Side-chain replacements in a minibinder against phosphoglycolate phosphatase

The target was a bacterial phosphoglycolate phosphatase, an enzyme that removes the phosphate from 2-phosphoglycolate. The site was a largely helical surface with a hydrophobic center, bordered by acidic side chains and loops.

Target sequence: MTKKHYSAVVFDLDGTLLNTLTDLHASVNIALDHYGMPPRTMDEVRTFLGNGYLYLIAHCVPYNTPDEKVAEVLEYFEKYYYSHSMDTTCPYEGIPEVVETLAKDGYKLAIVSNKGMAAVKELAEHFFKNTIKVAIGESSDVRRKPAPDAALLGMRLLGVSKEESLYVGDSEVDIATAKNAGIDCLSVSWGFRTREHLEKNGAVDIIDKPSEIVDFLK

Starting minibinder, 63 residues: MSEKARYALQQLRVIKLIGSRGDEESIEYARRLLREYKSFPKELFDPEDYDILMGYTFEELVR

Predicted starting complex, target first:
Amino acid sequence: MTKKHYSAVVFDLDGTLLNTLTDLHASVNIALDHYGMPPRTMDEVRTFLGNGYLYLIAHCVPYNTPDEKVAEVLEYFEKYYYSHSMDTTCPYEGIPEVVETLAKDGYKLAIVSNKGMAAVKELAEHFFKNTIKVAIGESSDVRRKPAPDAALLGMRLLGVSKEESLYVGDSEVDIATAKNAGIDCLSVSWGFRTREHLEKNGAVDIIDKPSEIVDFLK
Amino acid sequence: MSEKARYALQQLRVIKLIGSRGDEESIEYARRLLREYKSFPKELFDPEDYDILMGYTFEELVR
């Protein structure tokens, strides 16, 4: 069996490096409460994440909520979340150690996220200042995942080829992004999708703990 | 109409509402929301609806 040699890792942010669920869930329920709507559970919000905030809010509001009201809830949610996005958000257990190990071992590291570019850069500076120097989000010039744009840009900025790069992410969007970019994908089970969902969506390699990222690369 | 179709149409209608406000900030926001929508995997749609529901341009929605 020929072992693949990787020198670069492209990470998804939400649900892979950072546990953002608690702050997103709180922000959803603050917005729903402001409009007199019933709250959503953590599990419900988790299943609706990954497809943008309009998708999230449309699924969280009551059935038959008028379109104008959906727009109001969405706008309230986004305003609230912007000022509360770091209340409890932190790296998953083991992630700081893994990222430090990979940086020390000479791997080139990037973050690729569907969050807006400014937010991604702020979060990367806050949590991964000395280890992950390339952070790419959505902007008018960089299409959202599953378009390969951000992953390809990340590899270009790192100065690495597709053949030496590994994509690490927690969702079917990441699997599709890696495929569209022509790079291998390592799926993680600790984020916003179950192992079963990842398998159904074509995940080839799935790991359950951050330390296994180091094991996979060596 | 299926639930997948109802949610897809609702999102397009909300995008239209926001983009129809006419100011530059609302138009930019609506265009961003449409980009998000266009990134959806096929699994979020009934197969018979996908091409139609993914075929709208911003200009078609906000005319």
């Amino acid at each position: 069996m020929t072992k693949k040699h990787y020198s670069a890792v492209v990470f998804d942010l939400d649900g892979t490096l950072l546990n953002t669920l608690t702050d997103l869930h709180a922000s959803v329920n603050i917005a729903l409460d402001h409009y007199g709507m019933p709250p959503r559970t953590m599990d419900e919000v988790r299943t609706f994440l990954g497809n943008g905030y309009l998708y999230l809010i449309a699924h969280c509001v009551p059935y038959n909520t008028p379109d104008e009201k959906v727009a109001e809830v969405l706008e309230y949610f986004e305003k609230y979340y912007y000022s509360h996005s770091m209340d409890t958000t932190c790296p998953y257990e083991g992630i700081p150690e893994v990222v430090e190990t990979l940086a020390k071992d000479g791997y080139k590291l990037a973050i690729v996220s569907n969050k807006g570019m400014a937010a991604v850069k702020e979060l990367a500076e806050h949590f991964f200042k000395n280890t992950i120097k390339v952070a790419i989000g959505e902007s008018s010039d960089v299409r959202r995942k599953p378009a390969p744009d951000a992953a390809l840009l990340g590899m270009r900025l790192l100065g690495v080829s597709k053949e030496e790069s590994l994509y690490v992410g927690d969702s079917e969007v990441d699997i599709a992004t890696a495929k569209n970019a022509g790079i291998d994908c390592l799926s993680v089970s600790w984020g916003f999708r179950t192992r079963e969902h990842l398998e159904k969506n074509g995940a080839v390699d799935i790991i359950d703990k951050p330390s296994e990222i180091v094991d996979f690369l060596k | 109409m299926s639930e997948k179709a109802r949610y897809a149409l609702q999102q397009l209608r909300v995008i239209k509402l926001i983009g129809s406000r006419g100011d530059e900030e609302s138009i930019e926001y609506a265009r961003r929301l449409l980009r998000e929508y266009k990134s959806f995997p096929k699994e979020l749609f009934d197969p018979e609806d996908y091409d139609i529901l993914m075929g709208y341009t911003f200009e078609e929605l906000v005319r």

All structures and binding outcomes described here were computational estimates, and none was measured.

The binder used two helices and a loop to cover target Leu54, Tyr55, Val70 and Ala71, with arginines reaching out to the acidic border. Each trial was made from, and compared with, the best design so far, called the reference. Initially this was the starting design.

Trial 1 made the replacement Glu3Phe in the binder's first helix, where the glutamate only grazed target Tyr63. Predicted binding was greatly reduced. The variant could not be placed reliably on the target, a result that so slight an original contact did not explain.

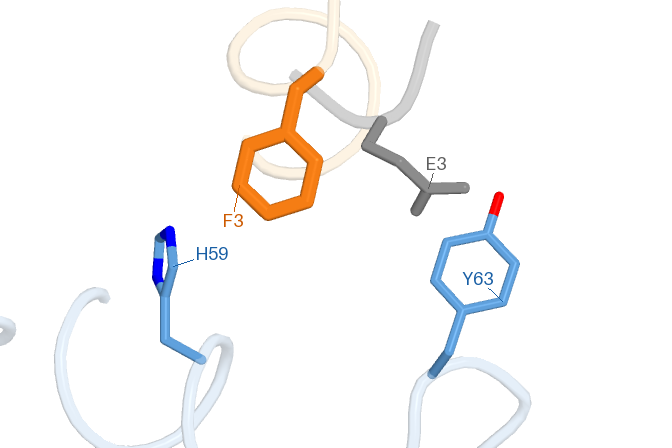
Glu3Phe is shown with target His59 and Tyr63, with the old side chain in gray, the new one in orange and target residues in blue. Dashes in these pictures mark polar contacts in a single prediction; only those that persist from model to model count as bonds in the text.

Trial 2 introduced Glu36Leu in the binder's second helix. The glutamate lay against target Gly52 and formed a salt bridge with target Arg144. The replacement was predicted to be very damaging, and no dependable binding arrangement emerged. Leucine cannot pair with arginine, so the lost charge was a likely cause.

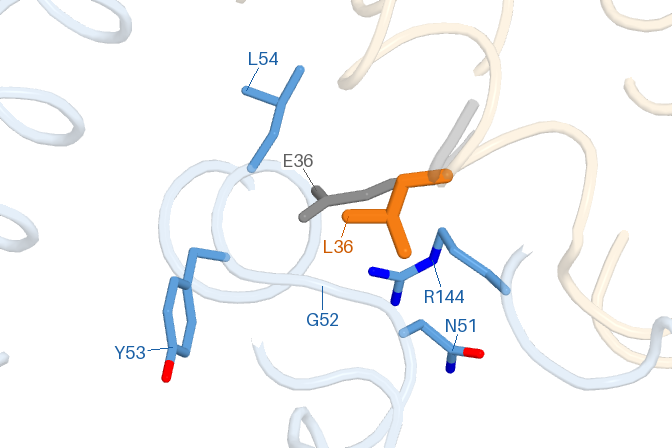
Glu36Leu is overlaid on the reference pose beside target Gly52, Leu54 and Arg144.

Trial 3 combined Tyr29Glu and Phe40Tyr. On the second helix, binder Tyr29 rested on target Glu75 and Glu78, hydrogen bonding to the latter, while Phe40 in the binder's loop touched target Asn51 and Tyr55. The pair gave a large predicted loss and left the binder's position uncertain. A new carboxylate among acidic neighbors may have been repelled, although neither replacement was tested alone.

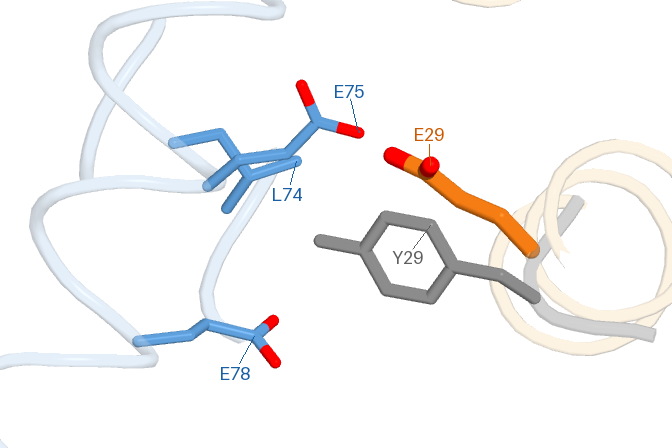
Tyr29Glu is overlaid on the reference pose with target Leu74, Glu75 and Glu78.

Trial 4 tested Arg21Tyr, at a first-helix arginine that formed a salt bridge with target Glu75. Predicted affinity was much lower, and the complex could not be modelled with confidence. A neutral ring presumably could not stand in for the charge pair.

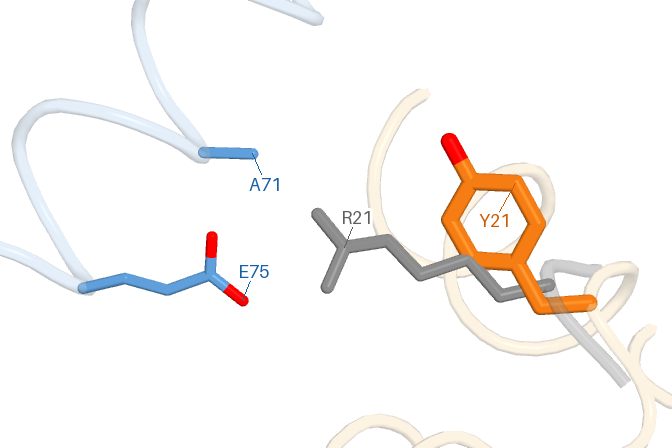
Arg21Tyr is overlaid on the reference pose near target Ala71 and Glu75.

Trial 5 paired Tyr29Phe with Phe40Gln, changing the binder rings that met target Glu75 and Glu78, and Asn51 and Tyr55, respectively. This was computed to be highly unfavorable. The binder adopted another orientation, with its Phe29 against target Asn51, Tyr55 and Arg144 and its Gln40 lacking a consistent partner. Losing the hydroxyl, the loop's ring or both may have undermined the original fit.

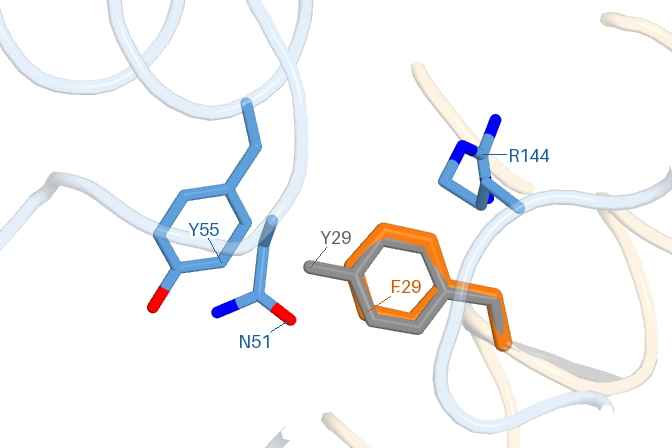
Tyr29Phe is shown with target Asn51, Tyr55 and Arg144, with the old binder superimposed on the new pose.

Trial 6 applied Tyr29Gln and Phe40Trp to the same two contacts. Predicted binding fell sharply. In a different docking arrangement, binder Gln29 hydrogen bonded to the backbone of target Asn51, and binder Trp40 made no lasting contact. Keeping an aromatic residue in the loop was apparently not enough to preserve the interface.

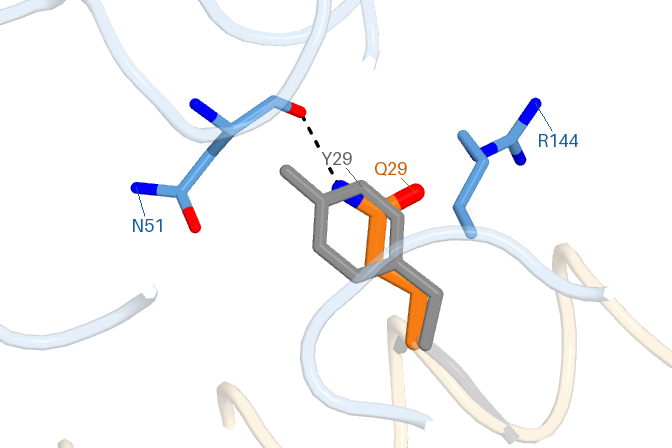
Tyr29Gln is shown with target Asn51 and Arg144, with the old binder superimposed on the new pose.

In trial 7, Arg21Ile replaced the binder's salt-bridge partner for target Glu75. The predicted loss was large, with no reliable placement. An aliphatic side chain had fared like the aromatic one, suggesting that the position needed arginine's charge or reach.

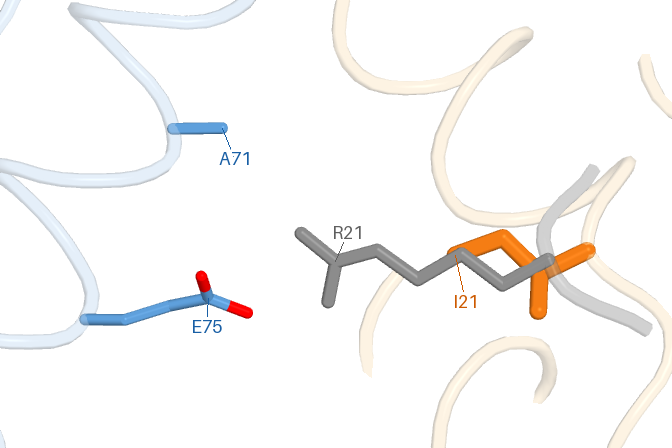
Arg21Ile is overlaid on the reference pose near target Ala71 and Glu75.

Trial 8 joined Arg13Tyr and Leu33Met. Binder Arg13, on the first helix, formed a salt bridge with target Asp67, and Leu33, on the second, nestled against target Leu54 and Leu74. The combination was predicted to be severely damaging, and no convincing complex formed. Either the missing charge pair or altered hydrophobic packing could have been responsible.

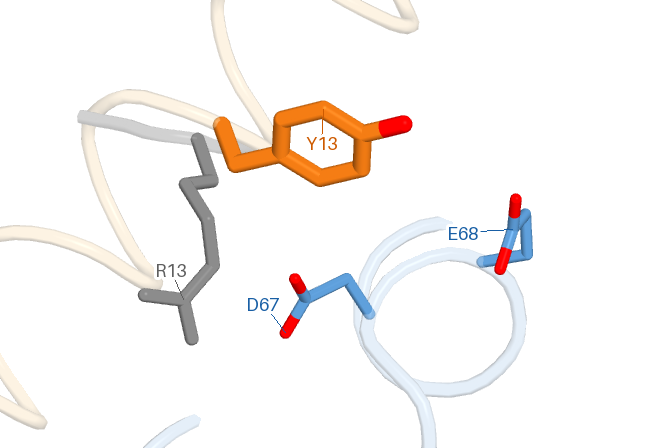
Arg13Tyr is shown with target Asp67 and Glu68.

Trial 9 made Glu3Ser and Gln10Glu in the first helix, where Glu3 brushed target Tyr63 and Gln10 hydrogen bonded to the backbone of target Thr65. Predicted affinity was far lower, and the binding geometry was unresolved. Glutamate lacks glutamine's hydrogen-bond donor and might have been repelled by target Asp67, but the serine could also have caused the loss.

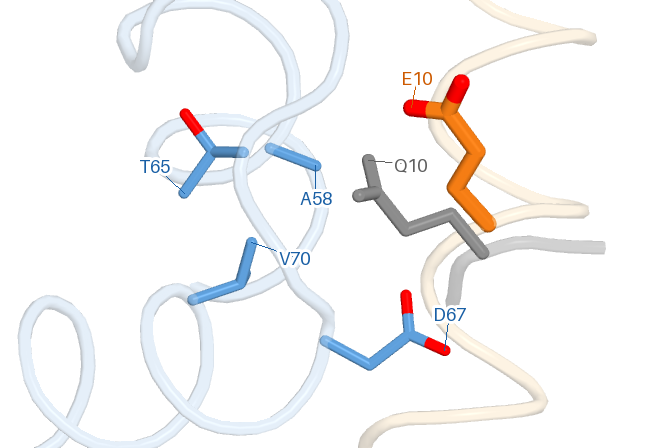
Gln10Glu is overlaid on the reference pose with target Ala58, Thr65, Asp67 and Val70.

Trial 10 used Arg13Glu to reverse the binder charge paired with target Asp67. Predicted binding was reduced. The glutamate still lay against that aspartate, so an attraction had probably become a repulsion.

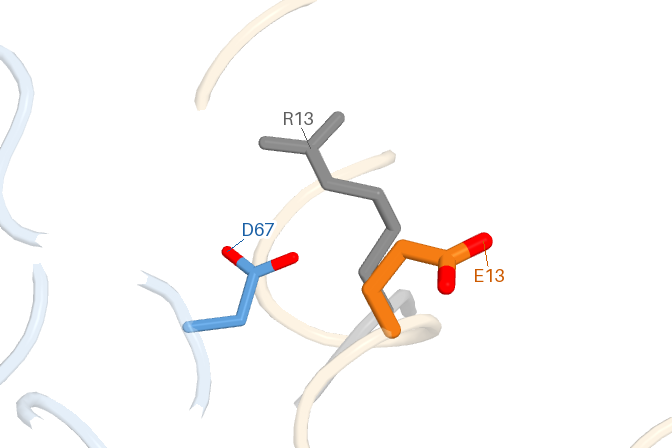
Arg13Glu is shown beside target Asp67.

Trial 11 placed Leu33Tyr at the binder's contact with target Leu54 and Leu74. It was computed to be strongly unfavorable, and the binder had no well-defined position. A larger ring with a polar tip may have fitted poorly against these leucines.

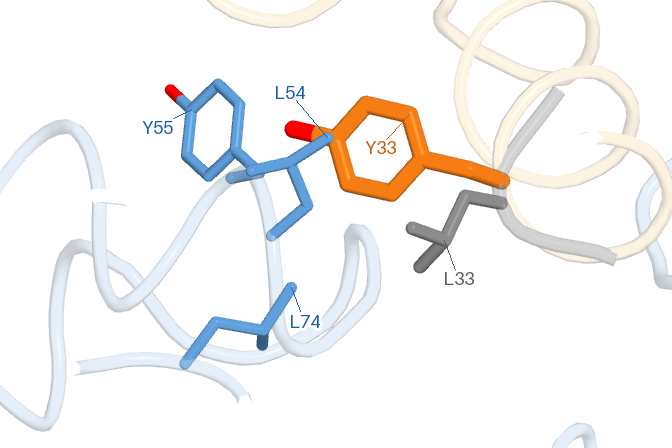
Leu33Tyr is overlaid on the reference pose with target Leu54, Tyr55 and Leu74.

Trial 12 tested Glu3Gln, exchanging the acid that skimmed target Tyr63 for an amide. The result was a large predicted loss. The binder shifted, and its glutamine found no regular target partner. Because the two side chains are similar in shape, charge seemed the likelier cause.

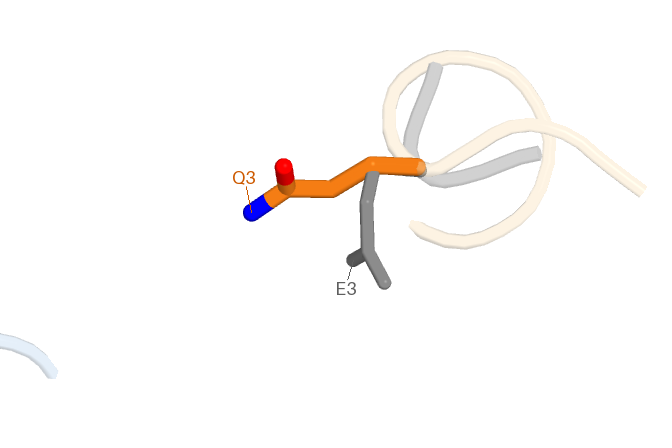
Glu3Gln is shown with the old binder superimposed on the new pose and no target residue near enough to draw.

Trial 13 combined Arg6Met and Arg21Glu. These first-helix arginines had leaned on target Tyr63 and paired with target Glu75, respectively. Predicted binding was much reduced, with no trustworthy model of the complex. An acid facing target Glu75 was a plausible cause, consistent with the other losses at binder position 21, though the methionine's share was unknown.

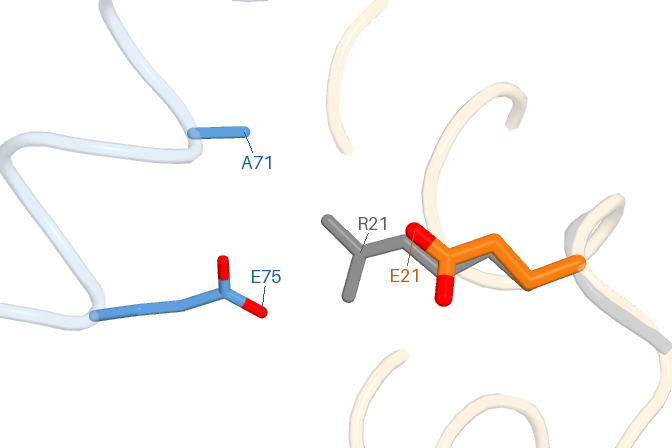
Arg21Glu is overlaid on the reference pose near target Ala71 and Glu75.

Trial 14 introduced Glu3Ile at the marginal contact with target Tyr63. It was predicted to be very damaging, and the binder's placement was again doubtful. Every variant lacking this glutamate had fared badly, which its contacts did not explain. One possibility is that a negative charge near the amino terminus stabilized the binder's first helix.

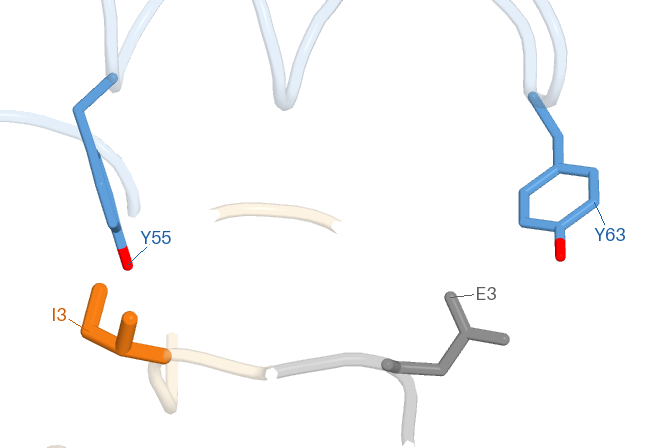
Glu3Ile is overlaid on the reference pose with target Tyr55 and Tyr63.

Trial 15 made Arg6Gln and Gln11Thr in the first helix of the reference, still the starting design. Binder Arg6 rested on target Tyr63, while binder Gln11 touched target Leu54 and Tyr55 and hydrogen bonded to the latter's backbone. The pair was predicted to be advantageous, and both replacements entered the reference. Binder Gln6 hardly reached target Tyr63, and Thr11 kept only the contact with target Leu54. Elsewhere, hydrogen bonds appeared from binder Gln10 to target Asp67 and from binder Ser39 to target Arg144. The shorter side chains may have let the binder settle differently, but neither could be credited alone.

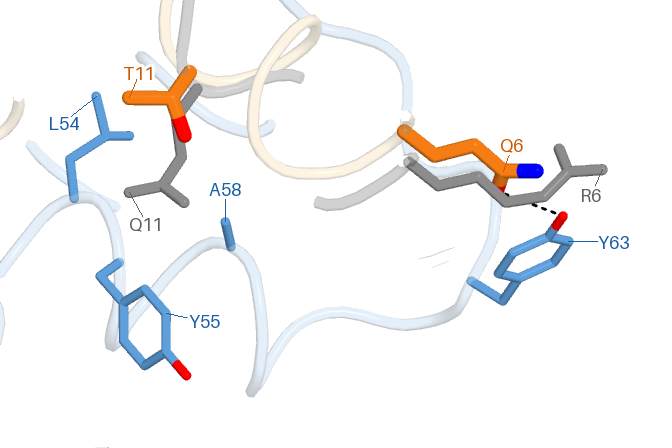
Gln11Thr and Arg6Gln are shown with target Leu54, Tyr55, Ala58 and Tyr63.

Trial 16 tested Gln6Tyr, where the binder's glutamine made only a glancing contact with target Tyr63. Predicted binding was improved, and this variant became the reference. The new tyrosine lay against target Tyr63 and hydrogen bonded to the backbone of target Asn64, although binder Gln10 lost its bond to target Asp67. Tyrosine offers both a broad ring and a hydroxyl, which probably suited this loop well enough to outweigh that loss.

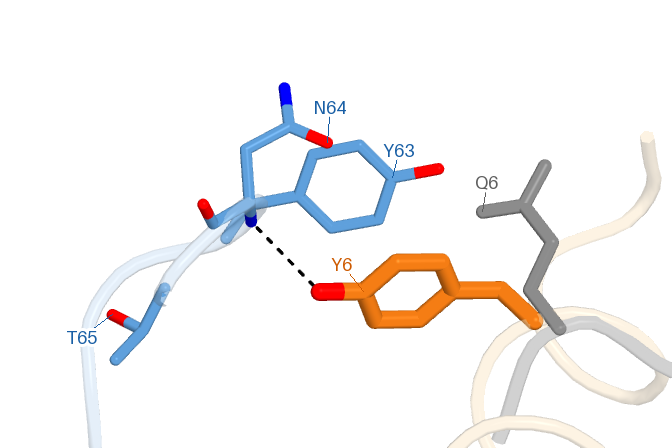
Gln6Tyr is shown with target Tyr63, Asn64 and Thr65.

The best design overall carried Arg6Tyr and Gln11Thr relative to the start, with higher predicted affinity and a confidently modelled interface.

Final sequence: MSEKAYYALQTLRVIKLIGSRGDEESIEYARRLLREYKSFPKELFDPEDYDILMGYTFEELVR

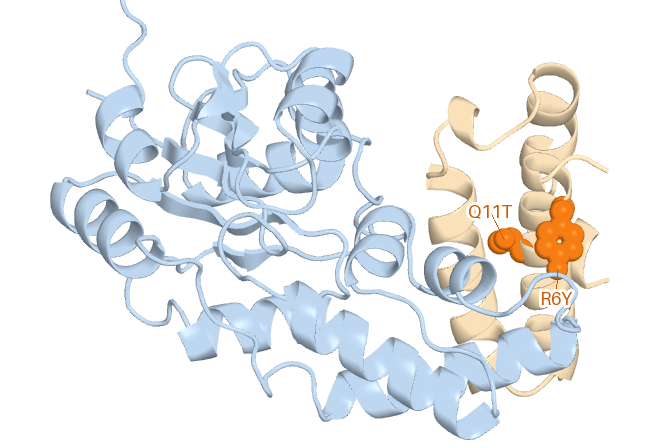
The final complex is shown with the target in pale blue, the binder in pale orange and the side chains that differ from the start as orange spheres.

The predictions favored a binder with a hydrophobic center, where Val14, Ile15, Ile18 and Leu33, joined by a compact Thr11, covered target Leu54, Val70 and Ala71. Aromatic binder residues surrounded it: Tyr6 on target Tyr63, Tyr7 on Ala58 and His59, Tyr29 on Leu74, Glu75 and Glu78, and Phe40 on Asn51 and Tyr55. At the border, binder Arg13, Arg21, Arg32 and Arg35 paired with target Asp67, Glu75, Glu78 and Glu138, respectively. Binder Glu36 and Ser39 engaged target Arg144, and the amide of binder Gln10 bonded to the backbone of target Thr65.

The predictions argued against removing the tested salt bridges, setting acids opposite the target's acids, putting tyrosine at binder position 33, or replacing binder Tyr29 and Phe40 together. They also favored keeping binder Glu3, despite its minimal contact with the target.